# Mutating a minibinder against a GNAT superfamily N-acetyltransferase

The target is a GNAT superfamily N-acetyltransferase from Actinomycetes.

Target sequence: MSLRIVRARPEDAFIVAALSLQFAIAVDGSREDGYLDRAAEHWVRHRGQLPTWFAERDGAHAGYLQASLSPTTTWPGVADGSRGQLWIHSMFVASDHRRAGVGSALLSACEIWANEAGIGVIRLRCEAGAEQFYDAAGYASAREVREKRLRPLR

Starting binder: MLDLTKYDLNDAKFRKEQFEYFESLIKKGSKLLLHLFFLHLKKVAKKQKTKPAEEFFEEIKKIYDKN

Predicted structure:
């Protein structure tokens, strides 16, 4: 079985949109008429701030990882990228591809890219049941994060 | 609904769904999305390298070149 991780390029926009839809369905059953159009266009417009990887396995798109990249600020004596952060907001592996290393491969590709880009920190909200996966990958609890919700969720 | 997480241009139902979506982008006048979807189909057809996939992509290309 072959597994390949691809960093998404503009011509992959519909793959990204399709995987985003599959993720939304898996999370809470969310659907929308015309979602592929909207998601592909949104991603292409913002892809510089939405680095995305997808997995190809056995002739299918087996999963994806998408993150948000914050613009860097400057600080005396600190390299520009080291103050930026990458927030992983989507990690999805299709059910028939689980327990085959797809999630680890996606995460590794993201980390390699982030390191080469000089990004100083990767953050995520850990879903229930994924704690051991992220612990093994070296992710620690960041208890000092604070949140204030300004709008109700839809 | 079109499922782009799978790509089998040897399947007639899949080709029909792809073609219908392609036409919808033309009707909407969505030039950016039409271009991106064309590139997507080009990539999938190249990966499959079968006669049905090649013939399908050639038909898509003829229509694309007119729009």
């Amino acid at each position: 079985m072959s597994l390949r991780i691809v960093r998404a390029r503009p011509e992959d926009a519909f793959i990204v949109a399709a995987l985003s839809l599959q993720f939304a369905i898996a999370v809470d059953g969310s659907r929308e008429d015309g979602y592929l159009d909207r998601a592909a266009e949104h991603w292409v417009r913002h892809r510089g701030q939405l680095p995305t990887w997808f997995a190809e396995r056995d002739g299918a798109h087996a999963g994806y990882l998408q993150a948000s990249l914050s613009p860097t600020t400057t600080w005396p004596g600190v390299a520009d990228g080291s103050r930026g952060q990458l927030w992983i907001h989507s990690m999805f592996v299709a059910s028939d591809h689980r327990r085959a290393g797809v999630g680890s491969a996606l995460l590794s590709a993201c980390e390699i890219w982030a390191n080469e880009a000089g990004i100083g920190v990767i953050r995520l909200r850990c879903e229930a049941g994924a704690e051991q996966f992220y612990d093994a990958a070296g992710y620690a609890s960041a208890r000092e994060v604070r949140e204030k919700r300004l709008r109700p969720l839809r | 609904m079109l499922d782009l997480t799978k790509y089998d241009l040897n399947d007639a139902k899949f080709r029909k769904e792809q073609f219908e979506y392609f036409e919808s982008l033309i009707k909407k006048g969505s030039k950016l999305l039409l271009h991106l979807f064309f590139l997507h189909l080009k990539k999938v057809a190249k990966k499959q390298k079968t006669k049905p996939a090649e013939e399908f992509f050639e038909e898509i290309k003829k229509i694309y070149d007119k729009n």

All structures and binding outcomes here are computed predictions, not measurements.

## Met1 to Gln, Ala45 to Thr

Neither binder residue holds a steady target contact. In the model, the pair appears to improve binding, and this mutant becomes the parent sequence. The new side chains make no steady contact either, and some packing on target Pro10 and Ala40 disappears, so contacts don't explain the gain.

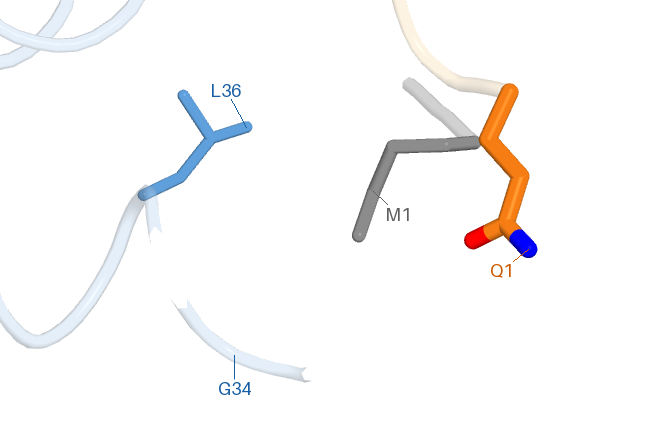
Met1 to Gln near target Gly34 and Leu36, with the old side chain gray, the new one orange and target residues blue. These views use one predicted model apiece and draw its polar contacts as dashes; the discussion ignores those that don't recur across predictions.

## Leu2 to Glu, Leu32 to Lys, Phe37 to Leu, Leu39 to Val

Binder Leu2 grazes target Leu36, while Leu32, Phe37 and Leu39 rest on target Glu41, Phe14 and Glu11, respectively. The mutant behaves as a severely compromised binder in the prediction. No reliable pose emerges, perhaps because nonpolar packing shrinks at several places.

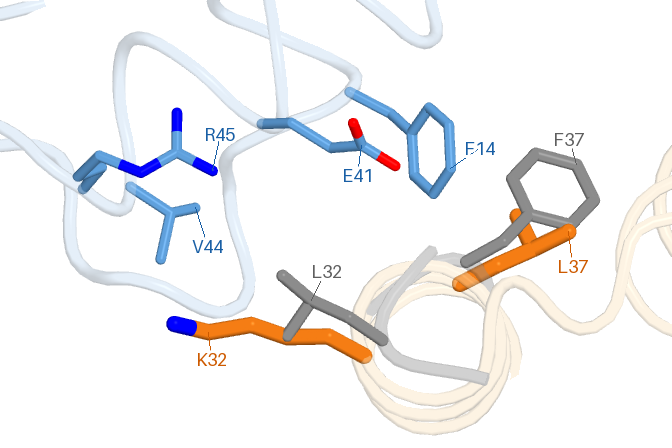
Leu32 to Lys and Phe37 to Leu, with target Phe14, Glu41, Val44 and Arg45.

## Leu33 to Val, Leu36 to Trp, Lys47 to Tyr

Binder Leu33 contacts target Phe14, Asp37 and Glu41, Leu36 covers target Phe14 and Val44, and Lys47 pairs with target Glu56. With these mutations, predicted binding becomes far weaker. The pose is uncertain, but tryptophan may be too bulky, and tyrosine cannot keep the salt bridge.

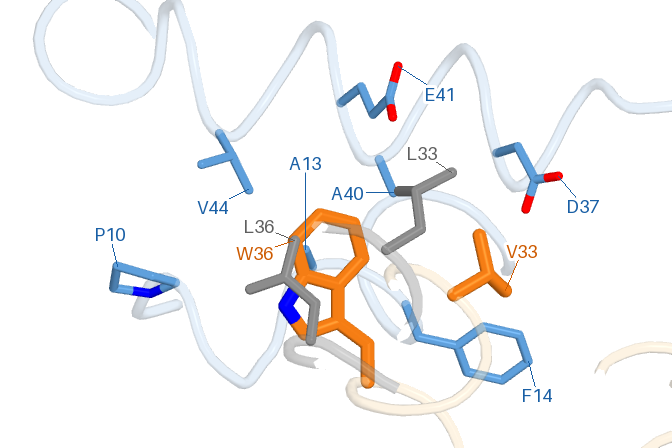
Leu36 to Trp and Leu33 to Val, with target Phe14, Asp37, Glu41 and Val44.

## Thr5 to Met, Leu32 to Tyr, Leu33 to Arg

Binder Thr5 lies on target Ala18 and Leu19, with a backbone hydrogen bond to target His61. The two leucines share target Glu41. The modeled interaction suffers badly, with no trustworthy pose. Despite nearby acids, arginine may sit poorly where Leu33 met the target's Phe14 ring.

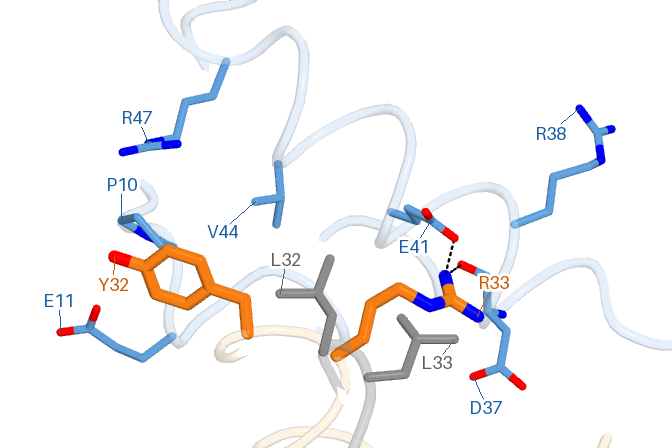
Leu33 to Arg and Leu32 to Tyr, with target Asp37, Glu41 and Val44.

## Tyr7 to His, Lys28 to Arg, Leu36 to Phe, Phe37 to Ala

Binder Tyr7 lies along target Gly59 to His61, Lys28 pairs with target Asp37, and Leu36 and Phe37 both touch target Phe14. This is predicted to be a far worse binder than the parent sequence. It has no dependable pose, possibly because both of those Phe14 contacts are reshaped.

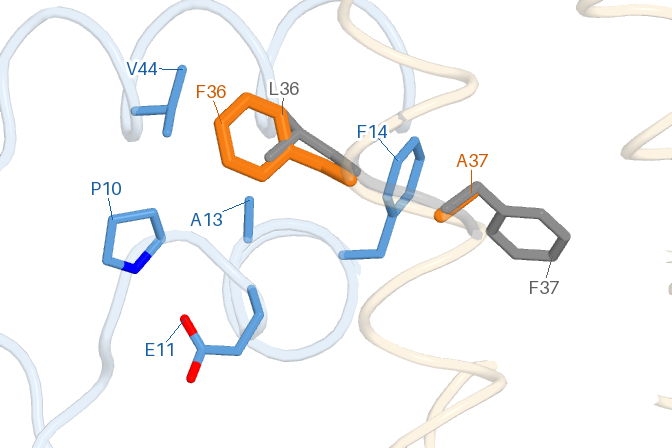
Leu36 to Phe and Phe37 to Ala, overlaid on the parent's pose near target Phe14 and Val44.

## Leu4 to Met, Tyr21 to Phe, Leu36 to Met

All three binder residues touch target Phe14, and Tyr21 also hydrogen-bonds to target Asp37. In the model, these mutations appear to leave binding far worse. No convincing complex forms. Phenylalanine lacks the hydrogen-bonding hydroxyl, and flexible methionines may fit less snugly than branched leucines.

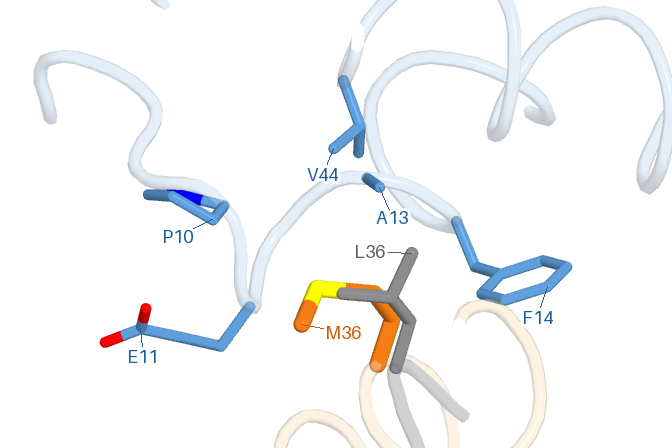
Leu36 to Met, with target Ala13, Phe14 and Val44.

## Lys28 to Ile, Phe37 to His, Leu39 to Ser, Lys43 to Ser

The binder lysines form salt bridges with target Asp37 and Asp12, respectively, while Phe37 and Leu39 lean on target Phe14 and Glu11. The mutant behaves as a badly compromised binder in the model. Its placement is unresolved, plausibly because it gives up both charge pairs and some nonpolar surface.

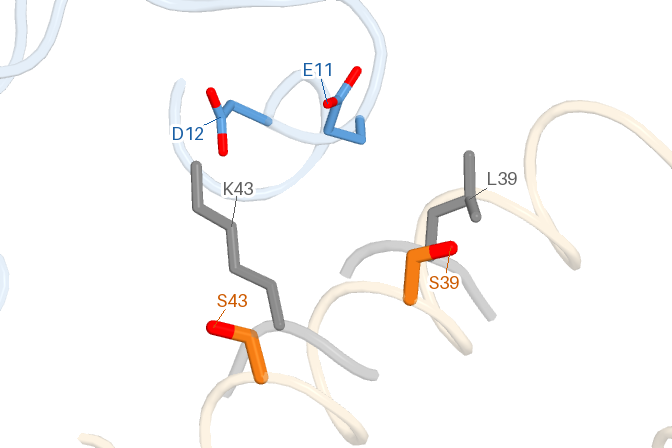
Lys43 to Ser and Leu39 to Ser, with target Glu11 and Asp12.

## Leu25 to Tyr, Leu36 to Arg, Lys43 to Phe

Binder Leu25 brushes target Phe14 and Asp37, Leu36 sits on target Phe14 and Val44, and Lys43 pairs with target Asp12. Once mutated, the binder is predicted to be much weaker. No credible pose remains, perhaps because a charge lands on a greasy patch while a useful one is removed.

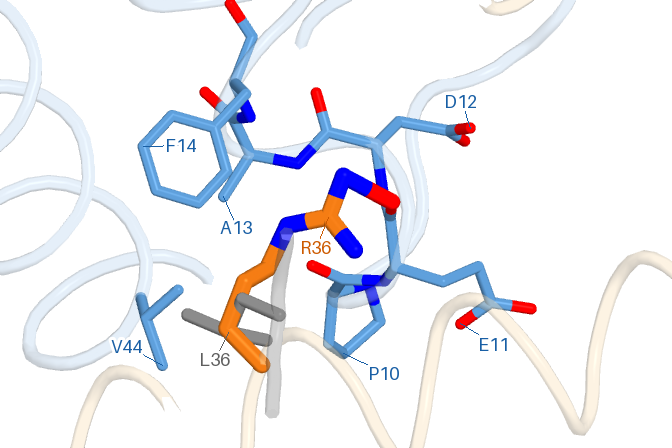
Leu36 to Arg, with target Pro10, Phe14 and Val44.

## Tyr7 to Leu, Tyr21 to His, Leu41 to Ile

Binder Tyr7 follows target Gly59 to His61, Tyr21 touches target Phe14 and hydrogen-bonds to target Asp37, and Leu41 has no steady partner. The predicted interaction benefits, making this the parent sequence.

Leu7 now packs against target Ile15 and His61, His21 keeps both tyrosine contacts, and Ile41 still has no partner. Binder Asp3 and Thr5 gain hydrogen bonds to target Gln22. The binder's N-terminal loop may seat better, though no single mutation can be credited.

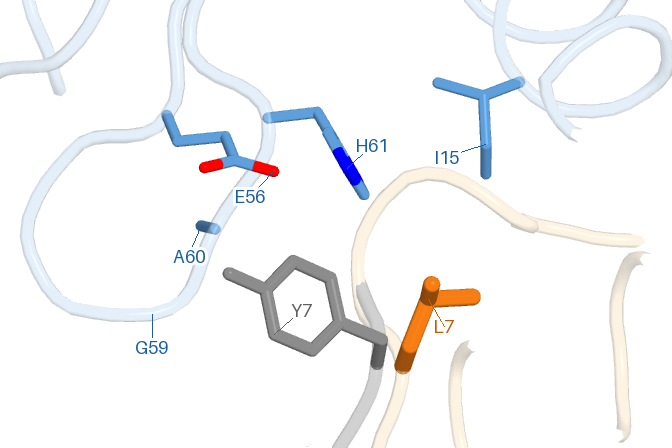
Tyr7 to Leu, with target Ile15, Gly59, Ala60 and His61.

## Leu32 to Trp, Leu33 to Lys, His40 to Lys

Both binder leucines contact target Glu41, Leu33 also meets target Phe14 and Asp37, and His40 rests on target Ile15. This is a far worse predicted binder than the parent sequence. The pose is unreliable, and lysines may be poor neighbors for the target's nonpolar Phe14 and Ile15.

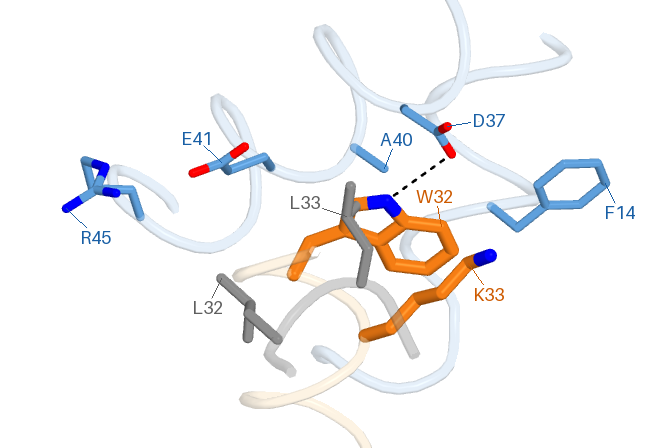
Leu32 to Trp and Leu33 to Lys, with target Phe14, Asp37, Glu41 and Arg45.

## Gln1 to Leu, Leu4 to Lys, Phe37 to Trp

Binder Gln1 skims target Leu21, Leu4 packs against target Phe14 and Ala18, and Phe37 also meets Phe14. In the model, the changes appear to worsen binding. Trp37 still reaches target Phe14, but Leu1 and Lys4 hold nothing steadily, and the hydrogen bonds to target Gln22 vanish. Losing a hydrophobic anchor probably loosens the binder's loop.

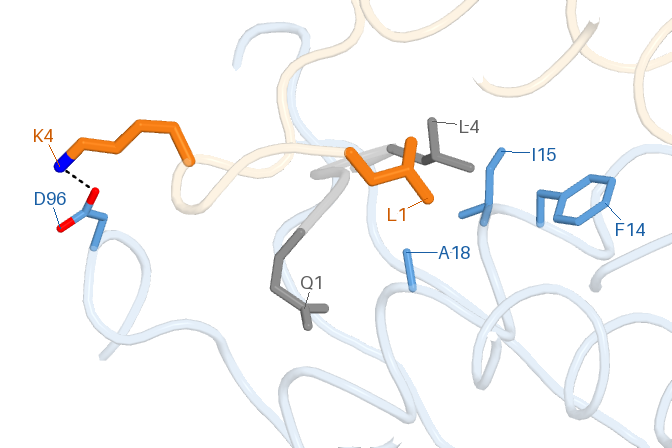
Leu4 to Lys and Gln1 to Leu near target Phe14, Ile15 and Ala18, with the parent overlaid on the mutant's pose.

## His21 to Leu, Leu32 to His

Binder His21 touches target Phe14 and hydrogen-bonds to target Asp37, while Leu32 lies on target Glu41. The mutant is predicted to behave as a heavily compromised binder, without a settled pose. Like phenylalanine earlier, leucine at 21 cannot donate that hydrogen bond, though His32 may share the blame.

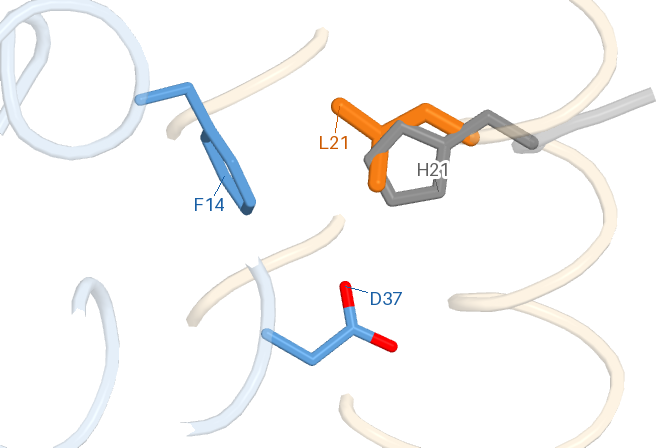
His21 to Leu, with target Phe14 and Asp37.

## Leu25 to Ile, Leu33 to Val, Lys47 to Arg

Binder Leu25 only grazes target Phe14 and Asp37, Leu33 contacts both plus target Glu41, and Lys47 pairs with target Glu56 but sits near the like-charged target Arg4. With these mutations, predicted binding becomes tighter, and this is the new parent sequence.

Ile25 packs against target Asp37, Val33 keeps leucine's partners, and Arg47 retains the salt bridge without the close approach to Arg4. Binder His40 also reaches target Phe14. Better packing and less repulsion may both help. Since valine at 33 is tolerated here, its earlier failure more likely came from Trp36 or Tyr47.

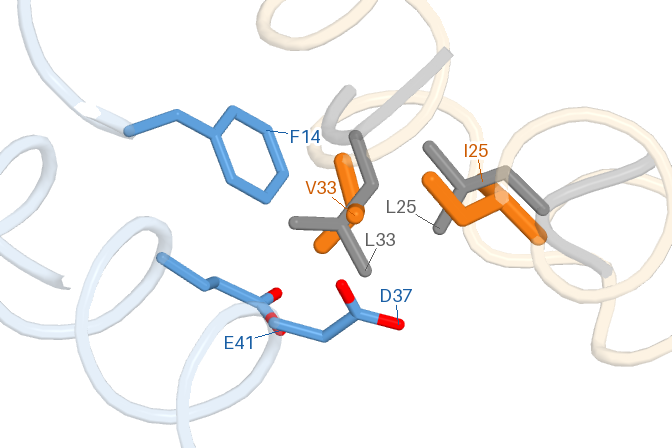
Leu33 to Val and Leu25 to Ile, with target Phe14, Asp37 and Glu41.

## Thr5 to Val, Gln18 to Leu, Val44 to Gln, Lys49 to Gly

Binder Thr5 now just brushes target Ala60, and the other three lack steady contacts. The modeled interaction benefits, so all four carry forward.

Val5 nestles against target Ala18, Leu19, Gln22 and His61, with a backbone hydrogen bond to His61. Gln44 grazes target Ile15 and His61, while Leu18 and Gly49 have no steady partners. Binder Arg47 gains a hydrogen bond to the target's Gly59 backbone, although Leu4 loses target Ala18 and His21 loses target Phe14. Valine, threonine's nonpolar look-alike, plausibly suits this patch, but its effect isn't isolated.

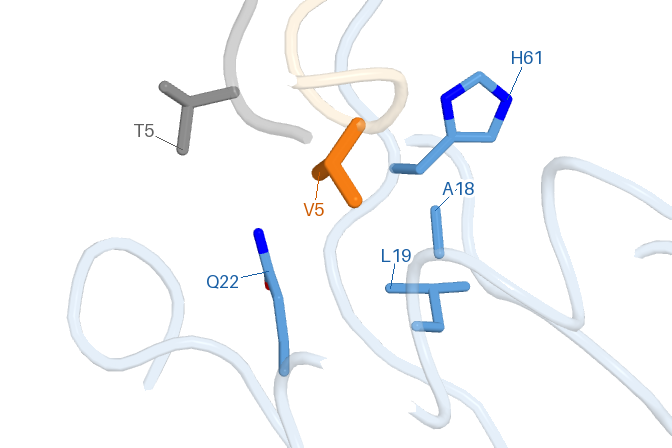
Thr5 to Val near target Ala18, Leu19, Gln22 and His61, with the parent overlaid on the mutant's pose.

## Leu36 to Gln, Leu39 to Asp, Gln44 to Leu

Binder Leu36 covers target Ala13, Phe14 and Val44, Leu39 rests on target Glu11, and Gln44 skims target Ile15 and His61. This is predicted to bind far worse than the parent sequence. No firm pose emerges. Glutamine likely mismatches the nonpolar patch, and aspartate may repel target Glu11.

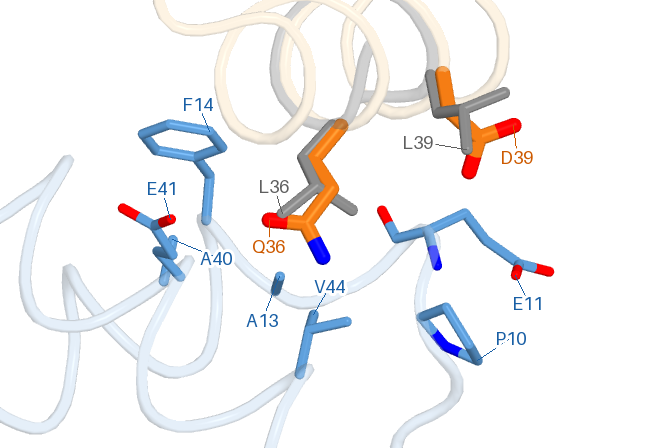
Leu36 to Gln and Leu39 to Asp, overlaid on the parent's pose near target Glu11, Phe14 and Val44.

## Leu4 to Ile, Val33 to Ile, Phe37 to Leu

Binder Leu4 touches target Phe14 and Leu36, Val33 touches target Asp37 and Glu41, and Phe37 meets target Phe14. In the model, the mutations appear to leave binding far worse. All three keep their partners, and only binder Ile25's packing on target Asp37 is lost, so contacts hardly explain a drop this large.

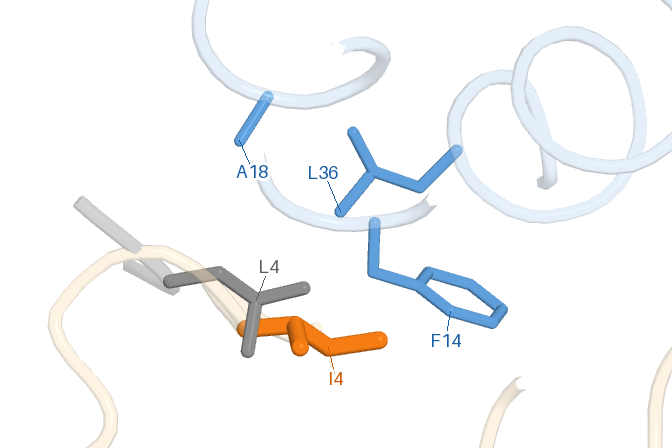
Leu4 to Ile, with target Phe14, Ala18 and Leu36.

## What the target wants

The best design is the mutant that introduced Val5, predicted to bind far better than the starting binder, with a confidently modeled interface.

Final binder: QLDLVKLDLNDAKFRKELFEHFESIIKKGSKLVLHLFFLHIKKQTKRQGTKPAEEFFEEIKKIYDKN

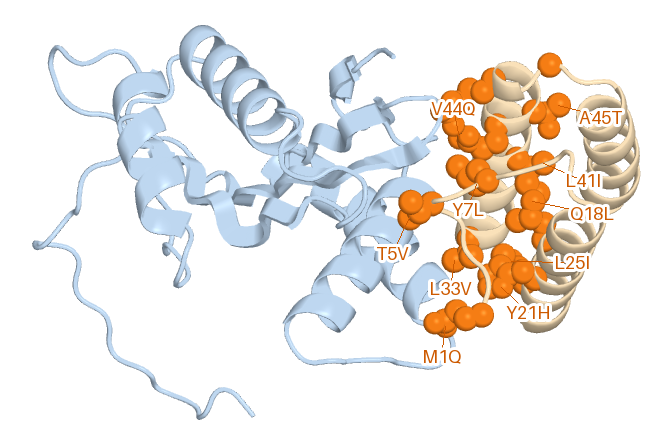
The final complex, with the target pale blue, the binder pale orange and side chains that differ from the start as orange spheres.

The predictions favor surrounding target Phe14 with binder Leu4, Leu36, Phe37 and His40. Every mutant altering one of these fares worse, although always alongside other mutations. They also favor compact nonpolar side chains nearby: Val5 against target Ala18 and Leu19, Ile25 and Val33 against target Asp37, Leu32 against target Glu41 and Leu39 against target Glu11.

For polar contacts, the models prefer a hydrogen-bond donor at binder position 21 for target Asp37, and positive charges at 43 and 47 for target Asp12 and Glu56. They argue against adding charges at the packing positions, removing those polar partners, or reshaping the side chains around target Phe14, even with conservative-looking swaps.